# An antibody Fv against a TrmB N-terminal domain

The starting design was an antibody Fv set against a transcription regulator TrmB N-terminal domain-containing protein from an unclassified Candidatus Bathyarchaeota archaeon.

Target: MLYVKRGSGFCMPLSKFEALVLMALAREGPLTITGIRRHTGISPSAVYTAVRGLRVKGLVVEEQEKEFPFRRFITATEKGLKVAGLLRDVEKLLQGG

Starting design: VH: EVQLVQSGPELKKPGASVKVSCKASGYTFTSNRINWVRQAPGQGLEWMGWINTDTGKPTYADDFKGRFVFSLDTSVSTAYLQISSLKAEDTAVYYCERTNLGSNWGQGTLVTVSS VL: DIQVTQSPSSLSASVGDRVTITCITSTDTRGVRNWYQQKPGKVPKLLISGGTTLQPGVPSRFSGSGSGTDFTLTISSLQPEDVATYYCLQSRPLGSTFGQGTKVEIK

Computed backbone of the complex, before any changes:
Amino acid sequence: MLYVKRGSGFCMPLSKFEALVLMALAREGPLTITGIRRHTGISPSAVYTAVRGLRVKGLVVEEQEKEFPFRRFITATEKGLKVAGLLRDVEKLLQGG
Amino acid sequence: EVQLVQSGPELKKPGASVKVSCKASGYTFTSNRINWVRQAPGQGLEWMGWINTDTGKPTYADDFKGRFVFSLDTSVSTAYLQISSLKAEDTAVYYCERTNLGSNWGQGTLVTVSS
Amino acid sequence: DIQVTQSPSSLSASVGDRVTITCITSTDTRGVRNWYQQKPGKVPKLLISGGTTLQPGVPSRFSGSGSGTDFTLTISSLQPEDVATYYCLQSRPLGSTFGQGTKVEIK
């Protein structure tokens, strides 16, 4: 588990899988768990764990359809989109841009 | 560099059908959903729904369930809006819009329905 | 489901005035709140995404704020080129809703 505390030593703010999932949601908008697996290529258990971690951090929200097939869609929050933007900027810098 | 180019204006009679195209360029088409937005003359913007460009599955706002169909042809990076059984009240500009960390809009397609 | 009430429906102000436009949603979906500008005869243009993020090329006199169900667009010093209709958008996982729009004019 990764988290950041004020006044403590440095900790990684997101796991690798949380970052991958958040970036997929920022690009694609709302996705189901199956959609997230498809876009990220990570295991089902890693997706479930990453989505839970992102939800606890306030970076994603979920909503279930009211009619069959009752699909559950996940999307980034405003905070999630800001974090995704910063991650994109970090990625660009690391790739030598 | 991202562009959404829509098909030209349409003049139709009530009861006909129309198919509006929205061709995307400058990005990976399947990486972003496409929204459809309606604006009747002198009126505000109405969100009609979106289509997942990876799966092809649409989601429609309540007022647009029925005669409105979103579809894709990913081989030509194009989204489509088809409206069947046209009514005079369908007269509007129809926009496609790509949602990402920013926003890109098509130029709009005027559909006019008159007898 | 989610209602978005935008106010005022229109306003008239002088160049240099501070202008505030407000949207209130029926519930806090914690979704995305955007602001769009549409000048007469033009396509809508995203000004602010995610409640507060100013889009490239948008003048710094535009700002967004708010939390929960209540969010605002502020123009700190109205300019003649800001004559337009402004729309908020509340997005959630299953859909989006535009506010009714606010027409801004110069006195």
């Amino acid at each position: 588990m990764l988290y950041v505390k004020r006044g403590s030593g440095f900790c990684m703010p997101l796991s690798k899988f949380e970052a991958l999932v958040l970036m997929a949601l920022a690009r694609e908008g709302p996705l189901t768990i199956t959609g997230i697996r498809r876009h990220t290529g990570i295991s089902p258990s890693a997706v479930y764990t990453a989505v839970r971690g992102l939800r606890v951090k306030g970076l994603v929200v979920e909503e279930q359809e009211k009619e069959f097939p009752f699909r559950r869609f996940i999307t980034a929050t405003e905070k999630g989109l800001k974090v995704a933007g910063l991650l994109r900027d970090v990625e660009k810098l690391l790739q030598g841009g | 560099e991202v562009q959404l180019v829509q098909s030209g204006p349409e003049l139709k009679k009530p009861g006909a059908s129309v198919k509006v195209s929205c061709k995307a360029s400058g990005y990976t088409f399947t990486s972003n959903r496409i929204n459809w937005v309606r604006q009747a003359p002198g009126q505000g913007l109405e969100w009609m729904g979106w289509i997942n460009t990876d799966t092809g599955k649409p989601t429609y706002a309540d007022d647009f369930k029925g005669r409105f169909v979103f579809s894709l042809d990913t081989s030509v990076s194009t989204a489509y809006l088809q409206i069947s059984s046209l009514k005079a009240e369908d007269t509007a500009v129809y926009y496609c819009e790509r949602t990402n960390l920013g926003s890109n809009w098509g130029q709009g397609t005027l559909v006019t329905v008159s007898s | 489901d989610i209602q978005v009430t935008q106010s005022p429906s229109s306003l008239s102000a002088s160049v240099g005035d501070r202008v505030t436009i407000t949207c209130i949603t029926s519930t806090d979906t914690r979704g995305v709140r955007n602001w769009y500008q549409q000048k007469p005869g033009k396509v809508p243009k995203l000004l602010i995404s995610g409640g507060t993020t100013l889009q490239p090329g948008v003048p710094s006199r535009f700002s967004g704020s708010g939390s929960g169900t209540d969010f605002t667009l502020t123009i700190s010093s109205l300019q003649p080129e800001d004559v337009a209709t402004y729309y908020c958008l509340q997005s959630r996982p299953l859909g989006s809703t535009f506010g009714q729009g606010t027409k801004v004019e110069i006195k």

Binder residues are marked HC (heavy chain) or LC (light chain) and numbered sequentially along each chain; unmarked residues are the target's. All structures and outcomes were computed, not measured, with each change's effect inferred from the modelled interface.

The heavy chain lay over the Pro30 loop and neighbouring helices, where HC Asp54 formed a salt bridge with Arg38. CDR-L3 rested on the strands bearing Glu63 and Phe73, while CDR-L1 and CDR-L2 met the helix carrying Glu78 and Lys82. Each trial was built on, and compared with, the best design so far, called the reference.

## The light chain and the target's glutamates

Trial 1 combined LC Gly51→Asp in CDR-L2 with LC Arg92→Thr in CDR-L3. The glycine had grazed Glu78, and the arginine had formed a salt bridge with Glu63. The prediction was a far worse binder, which could not be placed reliably. Adding a negative charge near one glutamate while removing another's positive partner probably worked against this acidic surface.

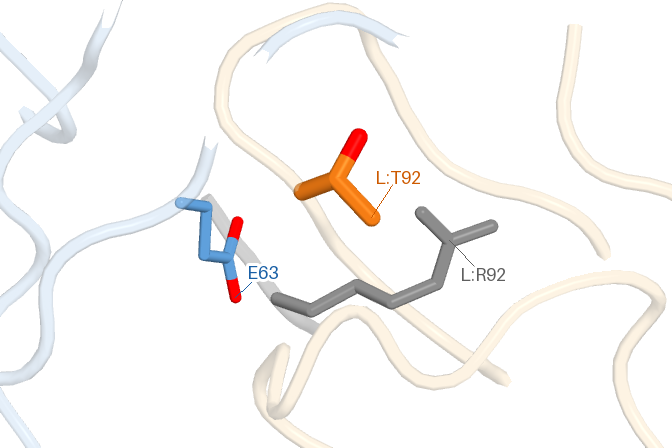
LC Arg92→Thr beside Glu63, with the old side chain gray, the new one orange and target residues blue. These views use one predicted model apiece and draw its polar contacts as dashes; a bond that most other predictions lack is treated as absent in the text.

Trial 2 made HC Asp54→Asn and LC Leu94→Glu. The aspartate had paired with Arg38 and touched His39; the leucine had rested against Glu63, Glu65 and Phe73. Carrying both, the binder was greatly impaired in predicted binding, and its position became uncertain. Asparagine cannot form a salt bridge, and the new glutamate may have been repelled by its acidic neighbours.

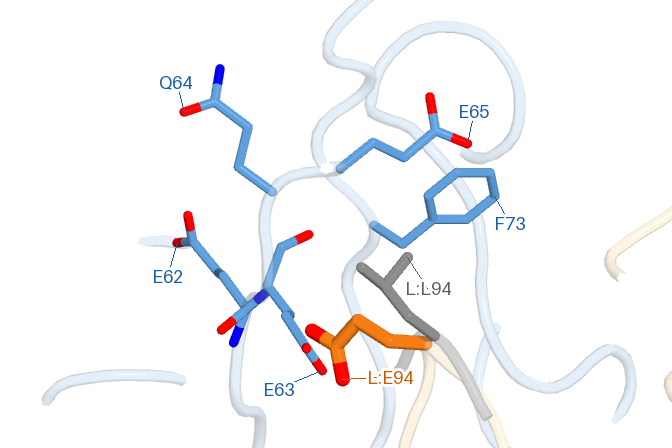
LC Leu94→Glu, laid onto the reference pose, with Glu62, Glu63, Gln64, Glu65 and Phe73.

Trial 3 paired LC Gly50→Pro, at a position just reaching Glu78 and Lys82, with LC Leu94→Thr, at the same strand-facing site as before. The modelled interface was plausibly less stable, and no dependable pose emerged. Threonine offers less nonpolar surface to Phe73, and proline may have strained CDR-L2.

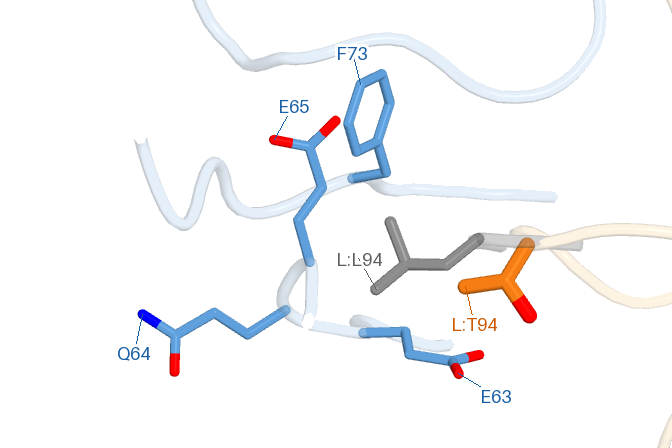
LC Leu94→Thr with Glu63, Gln64, Glu65 and Phe73.

## CDR-H2 and the Arg38 helix

Trial 4 introduced HC Thr55→Glu and LC Gly31→Ala, whose original residues had only brushed Arg38 and Glu78, respectively. By prediction, this variant may well bind more tightly than the reference. HC Glu55 formed a salt bridge with Arg38, while LC Ala31 stayed marginal. The longer, acidic side chain offered a likely explanation, though alanine could also have steadied its loop. Both substitutions were carried forward.

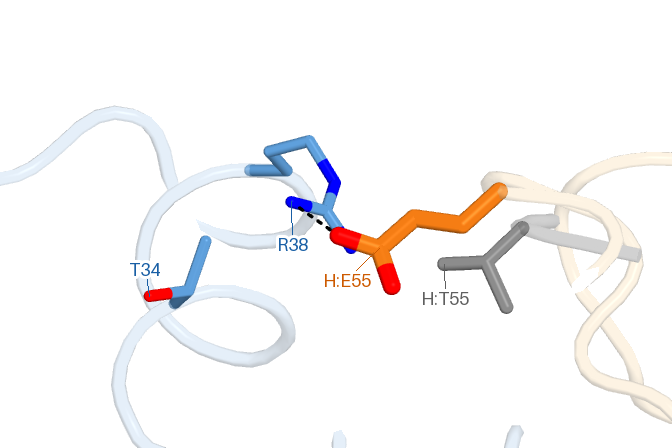
HC Thr55→Glu with Thr34 and Arg38.

## The binder's arginines

Trial 5 made LC Arg33→Thr and LC Arg92→Asp. The first arginine, in CDR-L1, had held Glu78 through a salt bridge and a backbone hydrogen bond; the second had paired with Glu63. We would expect binding far weaker than the reference's, and the model found no convincing placement. Neither replacement could supply a positive charge, and aspartate probably repelled Glu63.

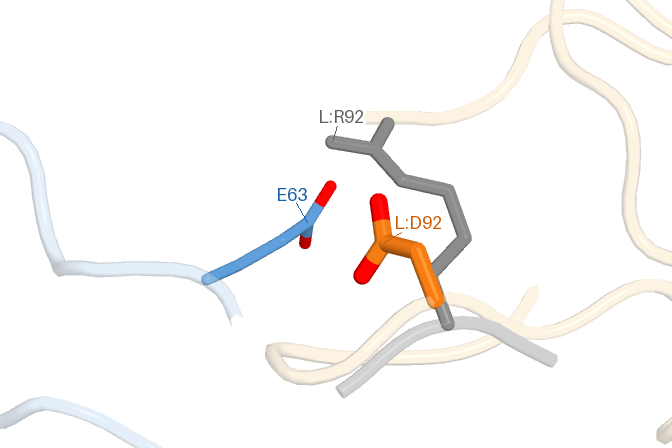
LC Arg92→Asp, laid onto the reference pose, beside Glu63.

Trial 6 joined HC Arg33→Lys, where the CDR-H1 arginine had leaned on Pro30, with LC Arg33→Gly at the Glu78 contact. The result was a much worse predicted binder, with an unresolved pose. Glycine removed the side chain that had paired with Glu78, a likely cost, although the lysine may also have contributed.

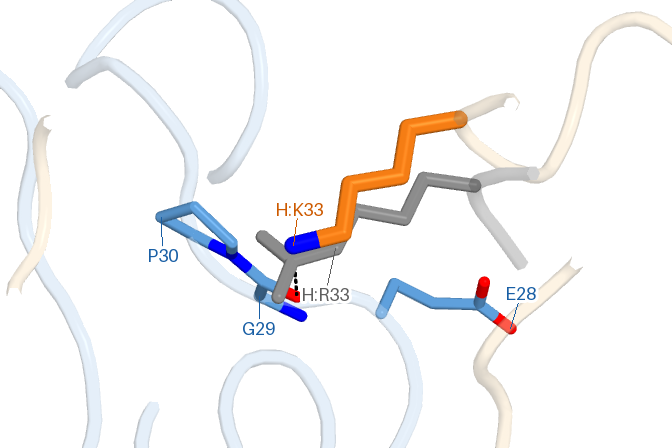
HC Arg33→Lys with Glu28, Gly29 and Pro30.

Trial 7 made LC Arg30→Lys and LC Pro93→Val. The arginine had skimmed Val61 and Thr77; the proline had covered Val61, Glu62, Glu63, Phe73 and Thr75. This binder was impaired in predicted binding. The valine kept the proline's contacts, and the lysine settled against Val61. HC Thr53 gained a backbone hydrogen bond to Glu28 and HC Lys65 a salt bridge with Glu67, while HC Asp54 lost its bridge to Arg38. These mixed changes did not clearly explain the decline.

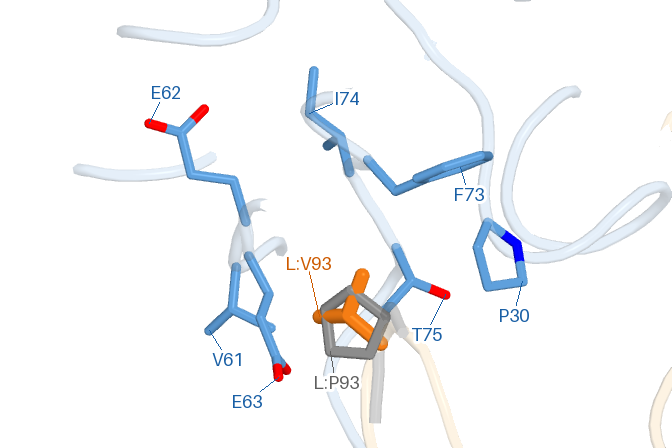
LC Pro93→Val with Pro30, Val61, Glu62, Glu63, Phe73 and Thr75.

Trial 8 combined LC Arg33→Leu with LC Gly51→Asn, changing both the salt-bridge partner of Glu78 and a glycine at its edge. The computed interface was plausibly less stable. The leucine made no lasting contact, while the asparagine lay against Glu78 and hydrogen-bonded to it. That neutral bond apparently did not make up for the arginine.

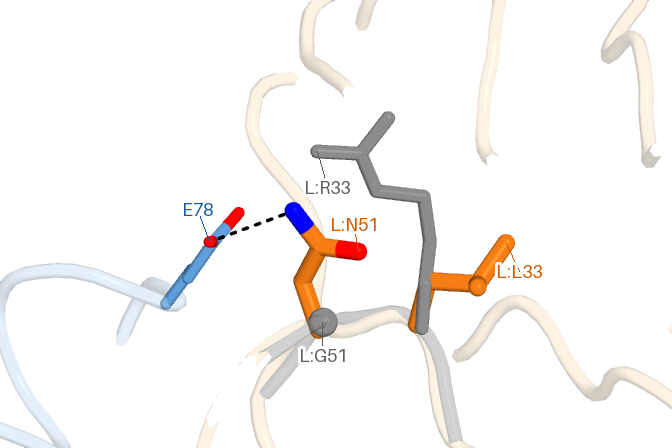
LC Gly51→Asn and LC Arg33→Leu around Glu78.

## The strands and adjoining loops

Trial 9 tested HC Lys57→Trp and LC Arg30→Gln. The lysine had made only glancing contact with Arg71, as had the arginine with Val61 and Thr77. By prediction, this variant may well bind about as tightly as the reference, which was retained. Tryptophan lay against Arg71, glutamine remained peripheral, and the HC Asp54 bridge to Arg38 disappeared. Gains and losses may have cancelled.

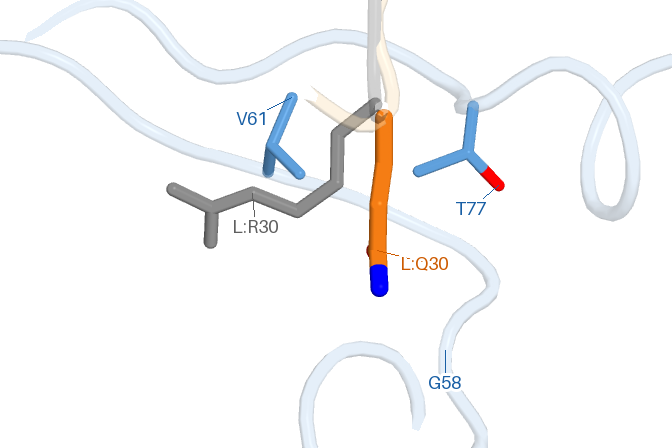
LC Arg30→Gln with Gly58, Val61 and Thr77.

Trial 10 made HC Asn32→Ser and LC Pro93→Glu. The asparagine had hydrogen-bonded to the backbone of Arg27 and, through its own backbone, to Glu28; the proline had sat on the strands. We would expect much weaker binding, and the pose was unreliable. A carboxylate probably fitted poorly between Phe73 and Glu63, and the shorter serine may have fallen short of Arg27.

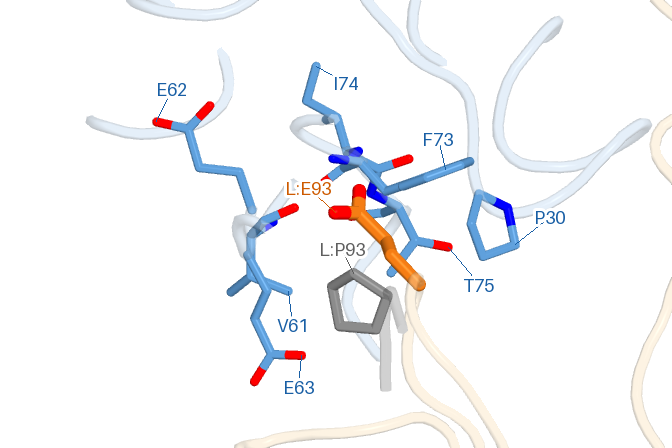
LC Pro93→Glu, laid onto the reference pose, with Pro30, Val61, Glu62, Glu63, Phe73 and Thr75.

Trial 11 paired HC Thr99→Ile in CDR-H3, on the fringe of Arg27, with LC Arg30→Met, on the fringe of Val61 and Thr77. No appreciable change in binding was predicted, so the reference stood. Isoleucine remained marginal, methionine nestled against Gly58, Val61 and Thr77, and HC Asp54 again lost its salt bridge. Extra contact at this rim seemed to bring no net benefit.

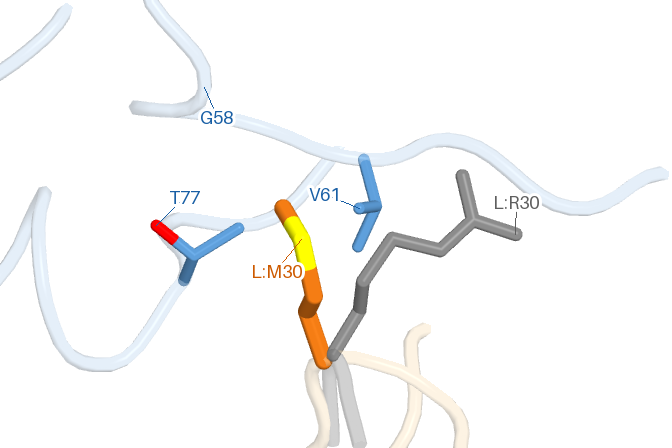
LC Arg30→Met with Gly58, Val61 and Thr77.

Trial 12 made HC Arg33→Ala and LC Leu94→Asp, replacing residues that had rested on Pro30 and on Glu63, Gln64, Glu65 and Phe73, respectively. The binder was severely impaired in predicted binding and could not be positioned with confidence. Alanine probably left Pro30 uncovered, while aspartate put an acid among acids, as in trial 2.

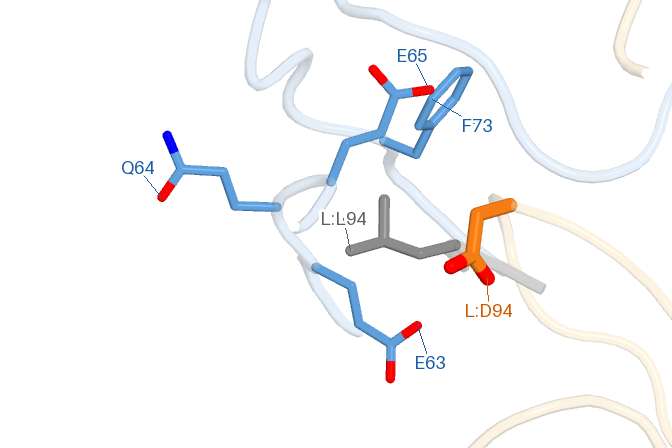
LC Leu94→Asp with Glu63, Gln64, Glu65 and Phe73.

Trial 13 combined HC Lys57→Pro, at the light contact with Arg71, with LC Pro93→Val on the strands. The modelled interface was plausibly more stable, and both substitutions were kept. HC Pro57 fitted against Pro69 and Arg71, making a backbone hydrogen bond to the latter; LC Val93 touched Glu63, Phe73 and Thr75. HC Glu55 exchanged its Arg38 bridge for contact with Leu31 and a hydrogen bond to the Thr32 backbone, and the HC Asp54 backbone bonded to Arg38. Since the same valine had accompanied a decline in trial 7, a reseated CDR-H2 was the likelier cause, though the proline was never tested alone.

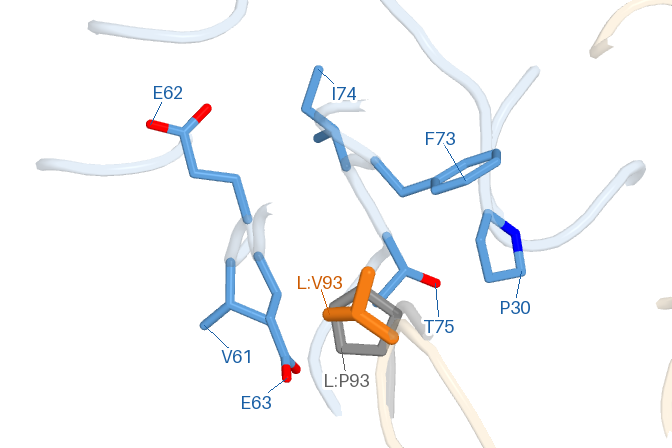
LC Pro93→Val with Pro30, Val61, Glu62, Glu63, Phe73 and Thr75.

## Around CDR-H2 and the Glu78 helix

Trial 14 made HC Asn52→Leu and LC Gly51→Ala. The asparagine had brushed Pro30 and Leu31, and the glycine Glu78. By prediction, this variant may well bind more tightly, and it became the reference. Both new residues hardly met the target. HC Asn100 gained contact with Glu28 and LC Leu94 with Gln64, while HC Glu55 left Phe73 and LC Arg30 left Val61. Direct contacts did not explain the gain, which may have reflected loop shape.

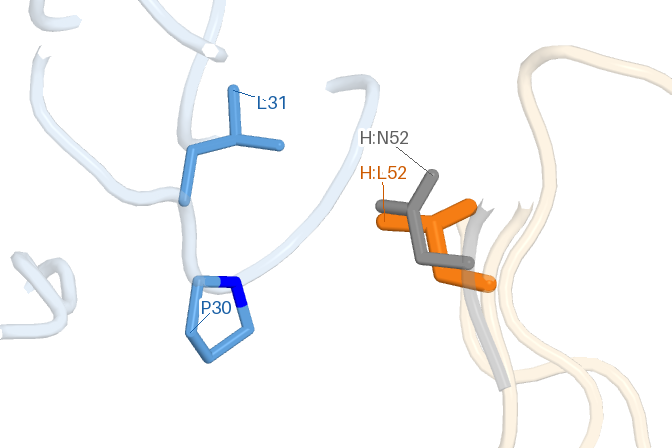
HC Asn52→Leu with Pro30 and Leu31.

Trial 15 joined HC Pro57→Asp, at the contact with Pro69 and Arg71, with LC Val32→Ile, whose valine had lain against Glu78 and Leu81. We would expect binding far weaker than the reference's. Aspartate formed a salt bridge with Arg71, isoleucine additionally reached Thr77, HC Asn32 regained its hydrogen bonds, and HC Asp54 touched His39. However, the links that HC Asp54 and HC Glu55 had gained in trial 13 vanished. This suggested that the seating of CDR-H2 mattered more than an added charge pair, although the isoleucine could have contributed.

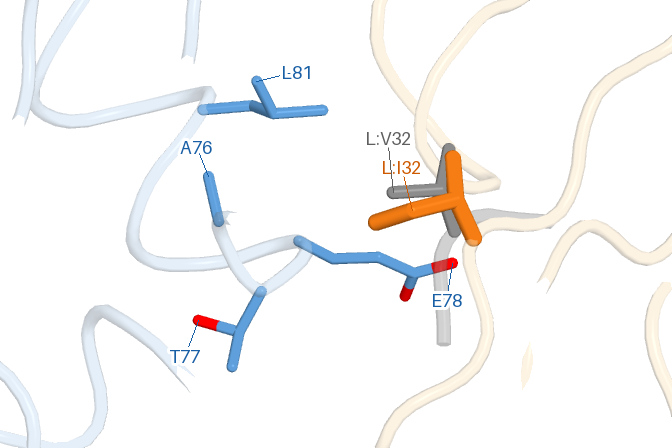
LC Val32→Ile with Ala76, Thr77, Glu78 and Leu81.

Trial 16 made LC Arg30→Phe and LC Arg33→Lys. The first arginine had skirted Val61, Thr77 and Glu78, while the second had gripped Glu78. The prediction was a far worse binder. Lysine preserved the salt bridge and backbone hydrogen bond, and phenylalanine touched Val61, but LC Thr52 lost its hydrogen bond to Lys82 and LC Leu94 its contact with Gln64. The ring's bulk or lysine's different geometry may have shifted the light chain; the contacts hardly accounted for so large a drop.

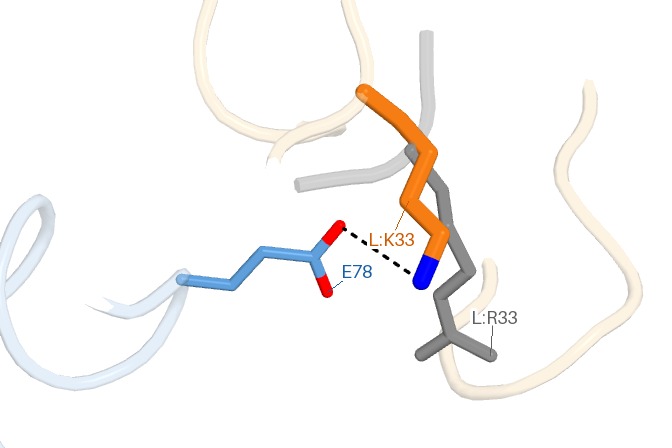
LC Arg33→Lys beside Glu78.

Trial 17 paired HC Thr59→Leu with HC Leu101→Glu. The threonine had hydrogen-bonded to Arg71, and the CDR-H3 leucine had by then come to rest on Ala26. Carrying these, the binder was improved in predicted binding, and both were kept. HC Leu59 only grazed Glu65 and Arg71, HC Glu101 just reached Arg27, and HC Asn100 left Glu28. The contacts did not explain the improvement, though attraction between the glutamate and Arg27 was possible.

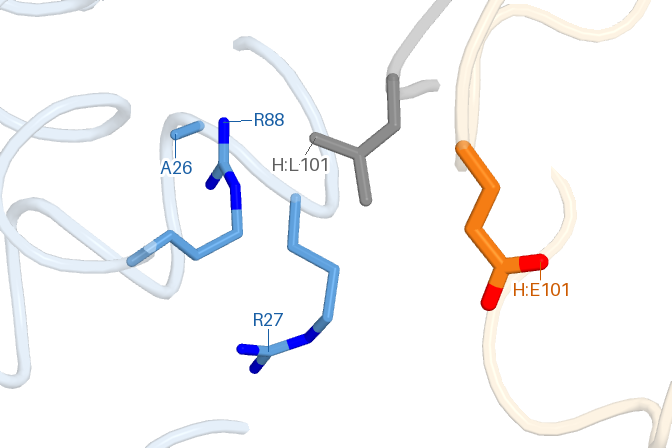
HC Leu101→Glu with Ala26, Arg27 and Arg88.

## What the target wants

The trial 17 design was the best overall, with a confidently modelled interface and far better predicted binding than the start. It carried HC Leu52, Glu55, Pro57, Leu59 and Glu101, together with LC Ala31, Ala51 and Val93.

Final design: VH: EVQLVQSGPELKKPGASVKVSCKASGYTFTSNRINWVRQAPGQGLEWMGWILTDEGPPLYADDFKGRFVFSLDTSVSTAYLQISSLKAEDTAVYYCERTNEGSNWGQGTLVTVSS VL: DIQVTQSPSSLSASVGDRVTITCITSTDTRAVRNWYQQKPGKVPKLLISGATTLQPGVPSRFSGSGSGTDFTLTISSLQPEDVATYYCLQSRVLGSTFGQGTKVEIK

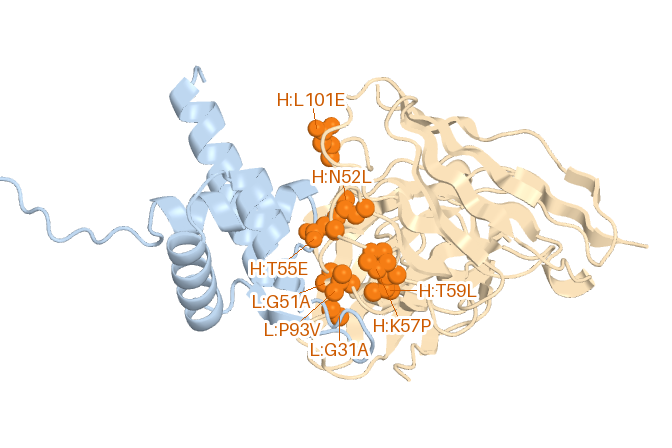
The final complex, with the target pale blue, the binder pale orange and side chains differing from the start as orange spheres.

Because substitutions always came in pairs, the lessons for single positions remained inferences. The predictions favored LC Arg33 facing Glu78 and LC Arg92 facing Glu63; every variant replacing either fared worse, even with lysine at LC 33. They favored nonpolar side chains over the strands, with valine or proline at LC 93 and leucine at LC 94, and a small neutral residue at LC 51. LC Val32 against Leu81 and LC Thr52 bonded to Lys82 completed that side, while LC 30 appeared to tolerate glutamine or methionine.

In the heavy chain, the predictions favored keeping HC Arg33 on Pro30 and HC Trp50 on Phe73. They also favored a closely seated CDR-H2, with HC Asp54 against Arg38, HC Glu55 hydrogen-bonded to Thr32, and HC Pro57 against Pro69 and Arg71.

The changes to avoid, on these predictions, were acids at LC 51, 92, 93 or 94, all near target glutamates, and trading the fit of CDR-H2 for an extra salt bridge.